Variants of an antibody Fv designed against SPT4

Target, transcription elongation factor SPT4 from Kluyveromyces lactis: MSTDRACMLCGLVQSTAEFNRNGCPNCQSIFEEAGVSAVECTSPSFEGLVGMCKPSRSWVARWMSIDSYIPGMYAVKIDGRLPIEVTELLPHYKPRDGSQVD

Starting Fv: VH: EVQLVQSGAEVKKPGSSVKVSCKASGGNFRRNAFSWVRQAPGQGLEWMGGIRPFRGTVNYAQKFQGRVTITADESTSTAYMELSSLRSEDTAVYYCARIDGSTRVIDSWGQGTLVTVSS VL: NFMLTQPHSVSESPGKTVTISCTRSSGDIGDDNVYWYQQRPGSAPTTVIYRNDERPSGVPDRFSGSIDSSSNSASLTISGLKTEDEADYYCQSFDYDINVTVFGGGTKLTVL

The two are predicted to dock like this:
Amino acid sequence: MSTDRACMLCGLVQSTAEFNRNGCPNCQSIFEEAGVSAVECTSPSFEGLVGMCKPSRSWVARWMSIDSYIPGMYAVKIDGRLPIEVTELLPHYKPRDGSQVD
Amino acid sequence: EVQLVQSGAEVKKPGSSVKVSCKASGGNFRRNAFSWVRQAPGQGLEWMGGIRPFRGTVNYAQKFQGRVTITADESTSTAYMELSSLRSEDTAVYYCARIDGSTRVIDSWGQGTLVTVSS
Amino acid sequence: NFMLTQPHSVSESPGKTVTISCTRSSGDIGDDNVYWYQQRPGSAPTTVIYRNDERPSGVPDRFSGSIDSSSNSASLTISGLKTEDEADYYCQSFDYDINVTVFGGGTKLTVL
Repeated sequence: MSTDRACMLCGLVQSTAEFNRNGCPNCQSIFEEAGVSAVECTSPSFEGLVGMCKPSRSWVARWMSIDSYIPGMYAVKIDGRLPIEVTELLPHYKPRDGSQVD
Repeated sequence: EVQLVQSGAEVKKPGSSVKVSCKASGGNFRRNAFSWVRQAPGQGLEWMGGIRPFRGTVNYAQKFQGRVTITADESTSTAYMELSSLRSEDTAVYYCARIDGSTRVIDSWGQGTLVTVSS
Repeated sequence: NFMLTQPHSVSESPGKTVTISCTRSSGDIGDDNVYWYQQRPGSAPTTVIYRNDERPSGVPDRFSGSIDSSSNSASLTISGLKTEDEADYYCQSFDYDINVTVFGGGTKLTVL
């Protein structure tokens, strides 16, 4: 039985098996460019789950900066750090660990 | 496609060391991982360890911890494996392999380097 | 960490179907992707299945992969066997917890 994880870049929650098998639907091209696996970019430590059926129409998705992502379950706060290979490609990245204030 | 070219066969005496090179052409050397896998005559594939050049991190199989050193030189796109305190059971073909960091697939294998350890 | 166990050898006639098993000793086979490699004598291995059931370009569709959670195993199935399929086959996975590569012991396929 697979542990759920949250993508540290987009917040999407999936099982470990799903991240290993298909990557992150939202972020996989960035992870491919960085040369890292999706699971390396996920954390089992997350909180504040929000279900998104239609992120492009949701004010909550806009608040979380995920309104262009696929429908799914998203975590608000995720503990952990993205690999430097990824953050080097994203100079505007803001961690989802609660350390940022918008 | 990535091509991996390894150094030539070597004959070594017990107690000595061998260093095998693996030059990569194509792909992004720095952002991929490279593994060393050996195969004794008539035996299966045995993972020895791997390196991620961008992070500079190396993982070794426990069996080889203390005897193997894996390094990479980004300026020449070359990975190295050095095995010390050689024994006759270290006689094997040594392969380097490139692992695509995102898929974890070995997507390229070197041609292999035969290392023979005999007295 | 876990081990991957394969039968030492299998054999089958040309045109028939063979299945090579790869059983994981601990943890769930479905948690970490399984890869399959073909190695002909004197040659480096080549990938025939990645991510449990996907074929690289150039690999015939008679090669297929699957996993089975109830037996905690992966399988490589080769249908329409040809004499050129005679080779050693290895399964491989990652131990995610310690970030190491795990190979099965290998299976010699003989096409009689």

Binder residues carry the prefix HC (heavy chain) or LC (light chain), and unprefixed residues belong to the target. Numbering is sequential along each chain. All structures and outcomes came from a structure prediction model, and binding was never measured.

The site combined helices with neighbouring loops. At the start, HC R31, HC R52 and HC R55 formed salt bridges to an acidic patch of E40, E85 and E88. CDR-H3 lay against E32 and S37, while the light chain reached the target's N-terminus, N20, R21 and V39. Each round modified the best design so far, termed the template.

Round 1. LC Y96W enlarged a CDR-L3 aromatic residue that rested on V39. The change was predicted to be neutral and was not kept. Tryptophan retained V39 and also reached R5, but the extra contact apparently added little.

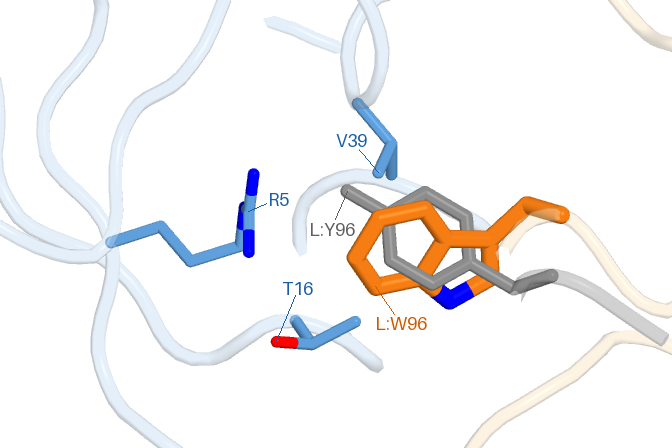
LC Y96W near R5, T16 and V39, with the old side chain in gray, the new one in orange and target residues in blue. Only one of the repeated predictions is pictured each time, with dashes for its possible hydrogen bonds; the description keeps to bonds found in a majority of the models.

Round 2. HC R52K and HC R55M replaced two CDR-H2 arginines, both paired with E40 and the latter also with E85. The variant scored level with the template, which was retained. Lysine preserved a salt bridge to E40, and methionine lay against I84, a nonpolar contact that may have offset the lost charge.

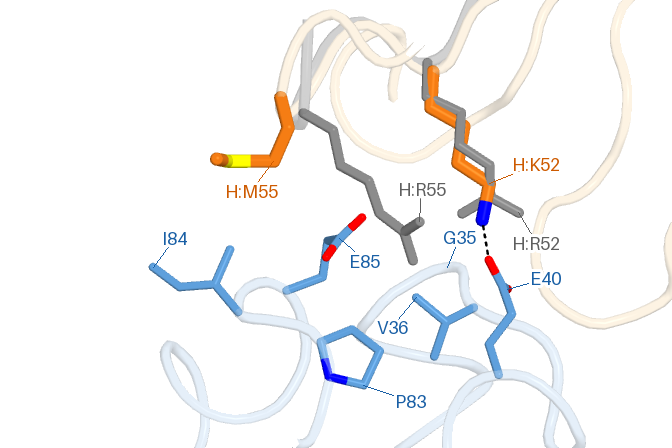
HC R52K and HC R55M with E40, I84 and E85.

Round 3. LC G30E altered a CDR-L1 glycine that grazed A17, and LC I98L a CDR-L3 residue without stable target contact. Predicted binding was slightly stronger, and both changes entered the template. The glutamate brushed M1 and A17, LC D28 gained packing against M1, and the leucine still had no lasting contact. This pointed to CDR-L1, although the round did not separate the changes.

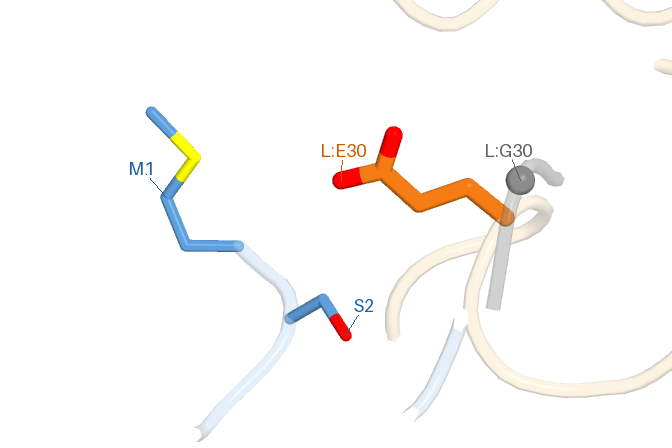
LC G30E beside M1 and S2.

Round 4. HC G101H added a side chain where the CDR-H3 backbone was hydrogen-bonded to that of S37. The calculation strongly disfavored it, and it was dropped. The complex could not be modelled reliably, possibly because so close a backbone approach left no room for a ring.

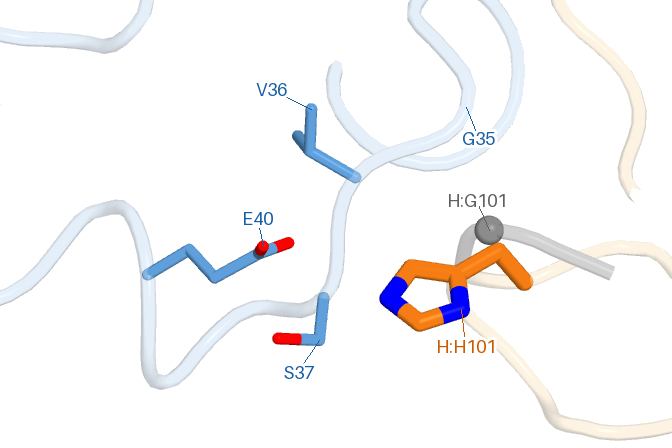
HC G101H with G35, V36 and S37.

Round 5. HC R55H replaced the arginine that bridged E40 and E85. Predicted binding was essentially unchanged, and the template stood. Histidine contacted I84 instead, while LC R51 and LC Y96 gained hydrogen bonds to the R21 backbone and to R5, respectively. These may have compensated for the missing salt bridges.

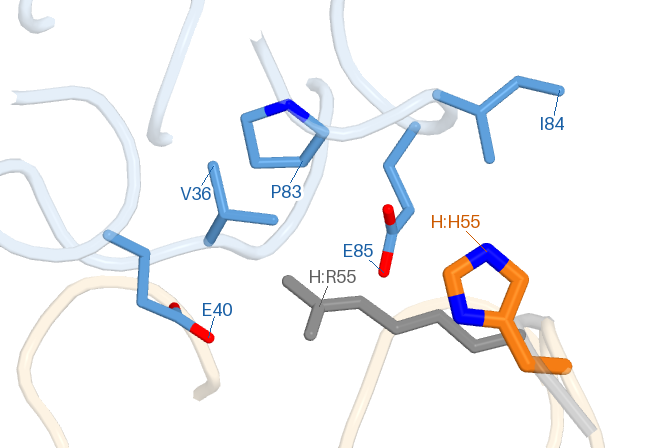
HC R55H among E40, I84 and E85.

Round 6. HC F54I, HC R104L and LC F94Q were made together. HC F54 had covered I84, E85 and E88, HC R104 had hydrogen-bonded to S37, and LC F94 had no regular target partner. The modelled interface improved, and all three were carried forward. Isoleucine kept I84 and E85, and leucine lay on S37 without the hydrogen bond. HC S102 also gained contact with G35, and LC D31 with T16. Smaller side chains may have let the loops settle closer, but no single change could be credited.

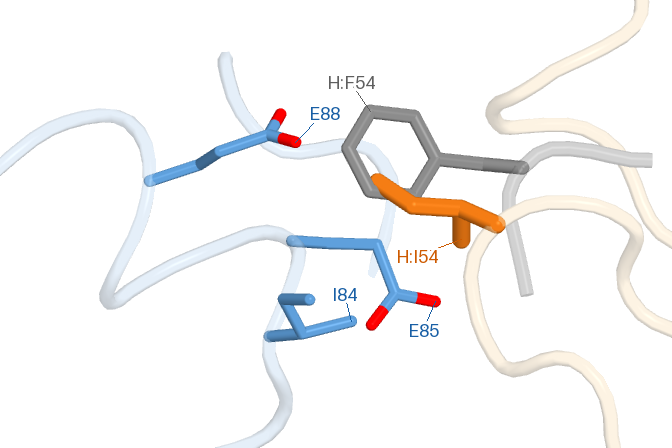
HC F54I against I84, E85 and E88.

Round 7. LC D31Q changed a CDR-L1 residue that contacted S2 and T16 and bonded to N20 through its backbone. The predicted effect was neutral, and aspartate stayed. Glutamine lost S2 but kept T16 and the backbone bond, suggesting that the charge was dispensable on this template.

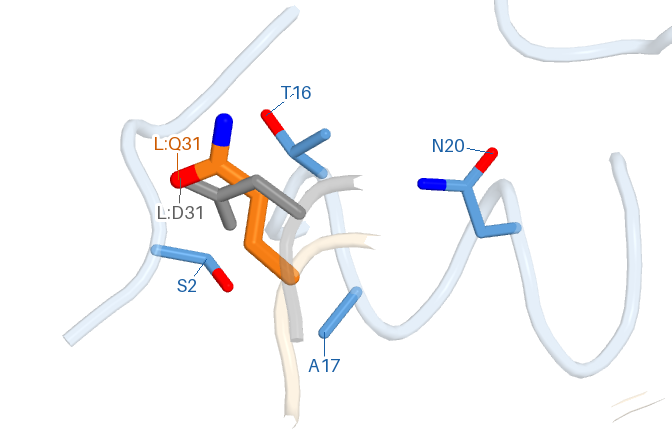
LC D31Q with S2, T16 and N20.

Round 8. LC E30G removed a side chain lying loosely against M1, S2, A17 and N20. The variant scored below the template and was discarded. Glycine no longer reached M1 or S2, and contacts from other residues to S2, G35 and I84 disappeared. This single reversal supported a role for the glutamate, perhaps in steadying the target's N-terminus against CDR-L1.

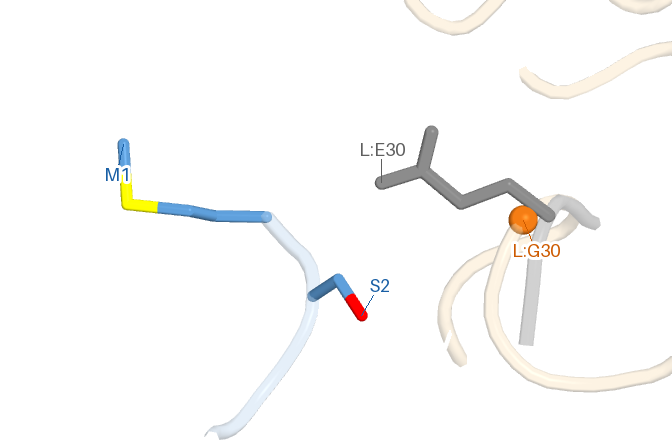
LC E30G beside M1 and S2.

Round 9. HC R30N, HC R31H and HC R55K replaced three arginines. The first two, in CDR-H1, paired with E88, with HC R31 also bonding to the A34 and E85 backbones, while the third paired with E40 and E85. Predicted binding was far weaker, and the set was rejected. No dependable pose emerged. Reduced charge and hydrogen bonding at the acidic patch was a plausible cause, though the individual contributions were unresolved.

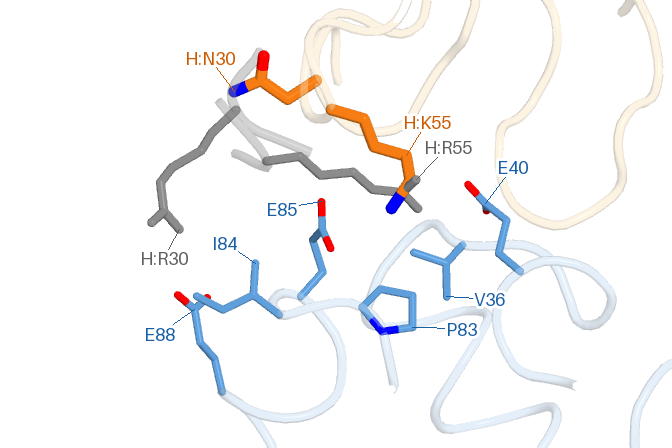
HC R30N and HC R55K with E40, E85 and E88.

Round 10. HC I54M, at a residue contacting I84 and E85, was combined with LC E54K, at a CDR-L2 position with no persistent contact. The calculation had no clear preference, so neither was adopted. Methionine traded I84 for E88, and lysine skimmed R21 and N22. Such gains may have been cancelled by losses that included the salt bridge from HC R52 to E85.

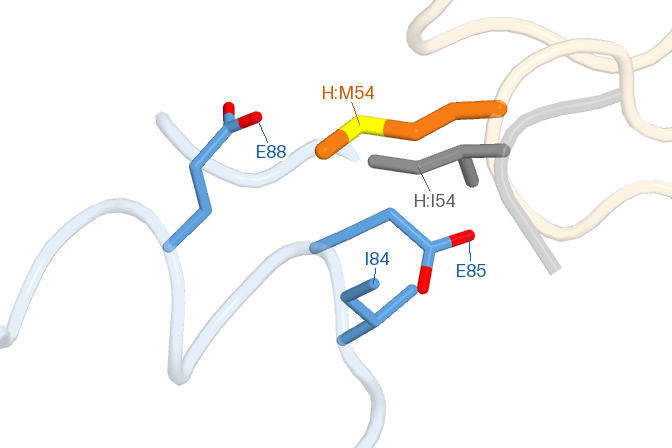
HC I54M against I84, E85 and E88.

Round 11. HC R55H was applied to the current template, where the arginine still bridged E40 and E85. It was predicted to be strongly deleterious and was not kept. The binder could not be placed with confidence. The same change had been neutral in round 5, so the round 6 changes had apparently made the interface more dependent on this arginine.

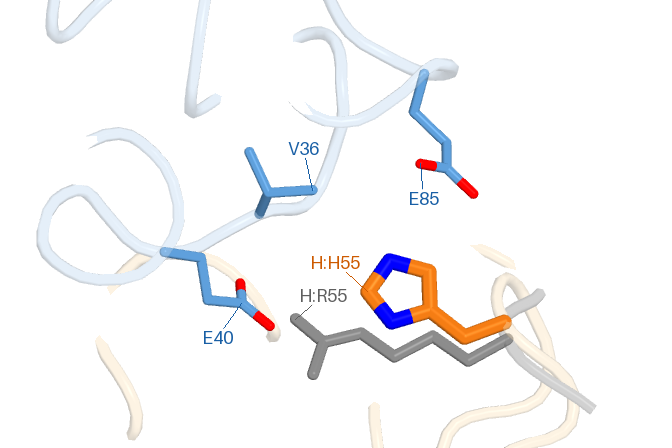
HC R55H near V36, E40 and E85, with the old binder laid onto the new pose.

Round 12. HC R30K and HC R55L replaced arginines paired with E88 and with E40 and E85, respectively, while LC D97H altered an unengaged CDR-L3 residue. The modelled interface deteriorated, and the template was retained. Histidine hydrogen-bonded to R5 and leucine lay against E40 and P83, but lysine found no stable partner. HC R31 also shifted from A34, E85 and E88 toward E33 and G35. The lost salt bridges probably outweighed the gains.

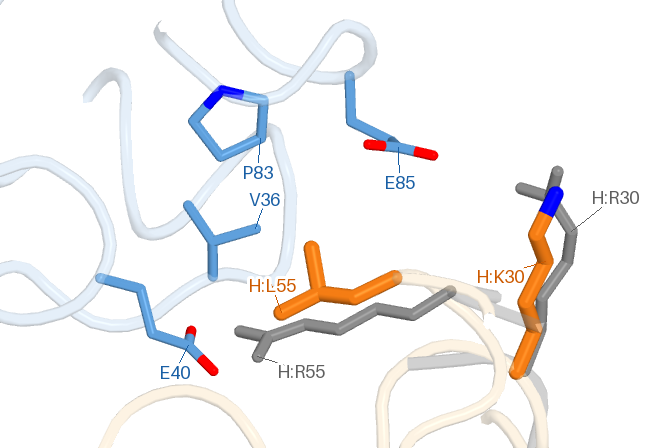
HC R30K and HC R55L with E40, P83 and E85, the old binder superposed on the new pose.

Round 13. HC S102N lengthened a polar CDR-H3 residue that sat on G35. The variant scored about the same as the template and was set aside. Asparagine contacted E32 and bonded to the V36 backbone, and LC Y96 gained contacts. Packing on I84 and S2 was lost elsewhere, which may have evened the balance.

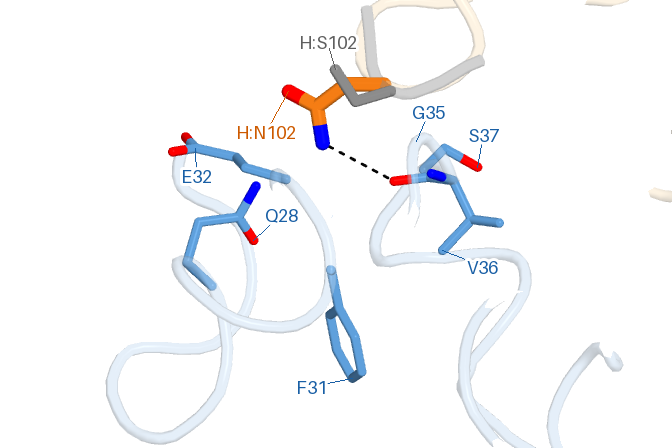
HC S102N with E32, G35 and V36.

Round 14. HC R55Y replaced the partner of E40 and E85, and LC N33S shortened a CDR-L1 residue resting on N20. The pair scored far below the template and was rejected. The pose was too uncertain to assign contacts. Loss of the arginine could have sufficed, as in round 11, but an effect of LC N33S was not excluded.

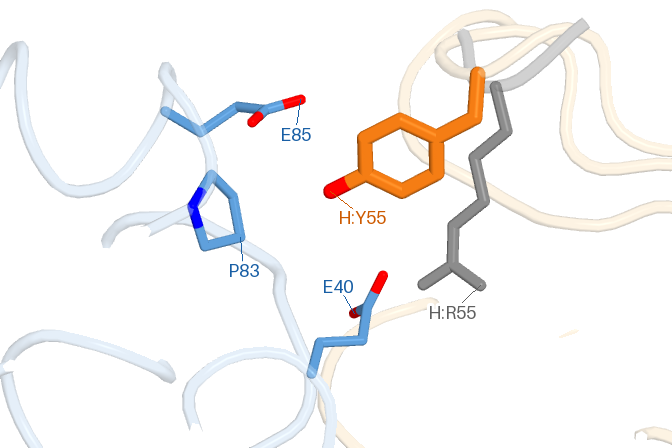
HC R55Y near E40, P83 and E85, with the old binder overlaid on the new pose.

Round 15. HC P53A, HC I54M and HC S102A were combined. The CDR-H2 proline had no consistent target contact, the isoleucine touched I84 and E85, and the serine touched G35. Predicted binding was weaker, and none was kept. Methionine held only E85, alanine contacted E32, HC R30 lost E88, and HC R31 moved its hydrogen bonds to the E32 and E33 backbones. Removing the proline may have loosened the loop, but that change was not isolated.

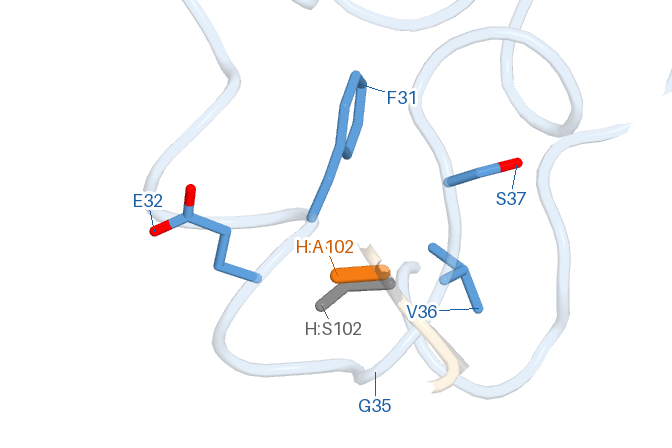
HC S102A with E32, G35 and S37.

Round 16. HC R31Y replaced the arginine linked to A34, E85 and E88, and HC G101L the glycine bonded to S37. The calculation heavily disfavored the combination, and the template stood. No reliable arrangement was obtained. Crowding near S37 would fit round 4, although losing the arginine may also have mattered.

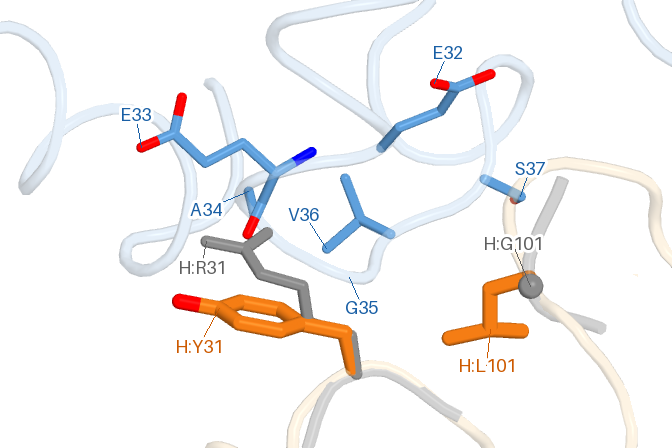
HC R31Y and HC G101L with E32, A34 and S37, the old binder laid onto the new pose.

Round 17. LC D32F put an aromatic ring in place of a CDR-L1 aspartate in marginal contact with N20. The change was predicted to be beneficial and joined the template. Phenylalanine also only grazed N20, so the contacts did not explain the gain. Removing an unpaired charge from the interface edge was one possibility.

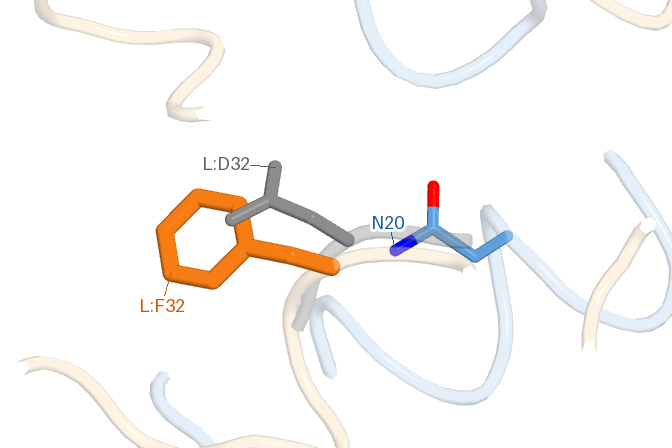
LC D32F beside N20.

Round 18. LC D53N neutralized a CDR-L2 aspartate that had paired with R21 in the starting design but had no firm contact in this template. Predicted binding hardly moved, and the change was not adopted. Asparagine was likewise unengaged, consistent with a peripheral position.

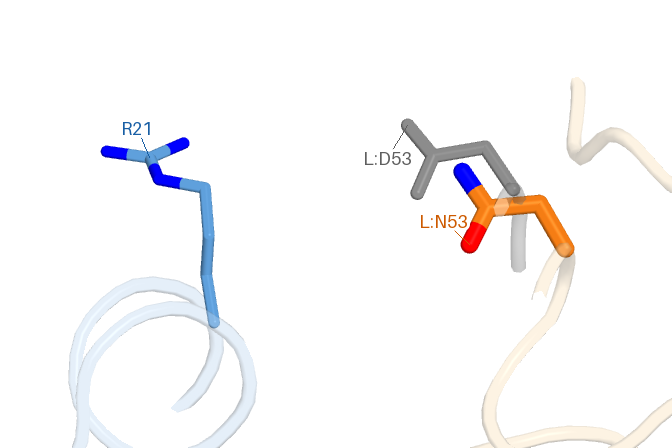
LC D53N near R21.

Round 19. HC S102I replaced the serine on G35 with a branched nonpolar residue. The variant scored above the template and replaced it. Isoleucine spanned E32 and G35, and HC R55 gained contact with P83, although HC R31 lost its bond to the E85 backbone. Serine, asparagine and alanine had each packed against only E32 or G35 in a given model, so covering both probably accounted for the gain.

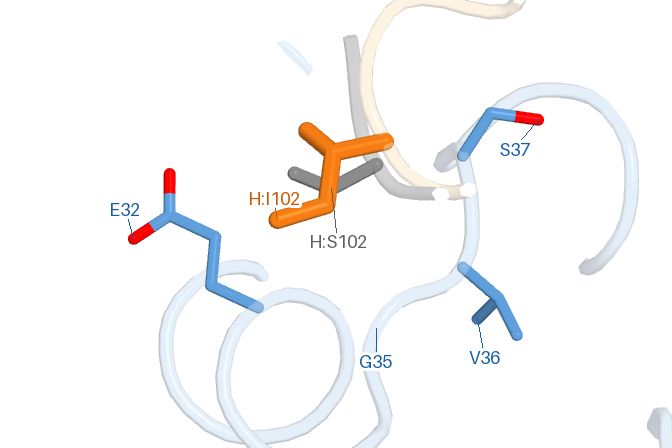
HC S102I with E32, G35, V36 and S37.

The best design overall: VH: EVQLVQSGAEVKKPGSSVKVSCKASGGNFRRNAFSWVRQAPGQGLEWMGGIRPIRGTVNYAQKFQGRVTITADESTSTAYMELSSLRSEDTAVYYCARIDGITLVIDSWGQGTLVTVSS VL: NFMLTQPHSVSESPGKTVTISCTRSSGDIEDFNVYWYQQRPGSAPTTVIYRNDERPSGVPDRFSGSIDSSSNSASLTISGLKTEDEADYYCQSQDYDLNVTVFGGGTKLTVL

It carried HC F54I, HC S102I, HC R104L, LC G30E, LC D32F, LC F94Q and LC I98L. It scored far above the starting design, and its interface was predicted with moderate confidence.

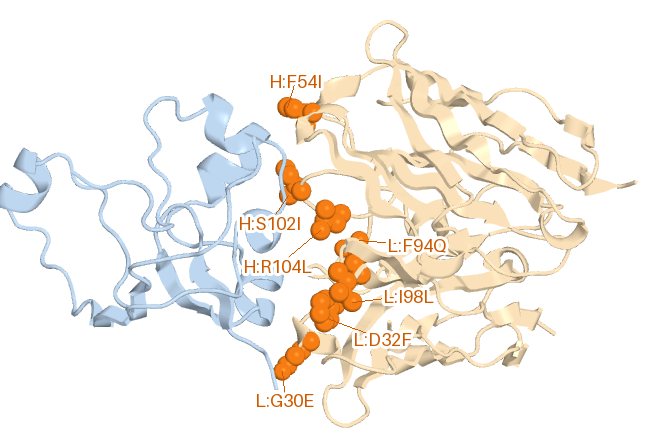
The whole final complex, with the target in pale blue, the binder in pale orange and side chains that differ from the start as orange spheres.

Against this target, the predictions favored arginines at HC 30, HC 31, HC 52 and HC 55, facing E40, E85 and E88. Early templates tolerated lysine at HC 52 and methionine or histidine at HC 55, but after round 6 every variant lacking HC R55 scored lower. In CDR-H3, they favored glycine at HC 101 for the backbone bond to S37, and isoleucine at HC 102 to cover E32 and G35. Aliphatic residues at HC 54, against I84 and E85, and at HC 104, against S37, were supported only as a set with LC F94Q.

On the light chain, the calculation preferred glutamate at LC 30, which packed against M1 and S2 in the final model, and phenylalanine over aspartate at LC 32. The single alternatives tried at LC 31, LC 53 and LC 96 made little difference. The predictions argued most strongly against adding bulk at HC 101 and against stripping arginines from the acidic patch, even where an earlier template had tolerated the loss.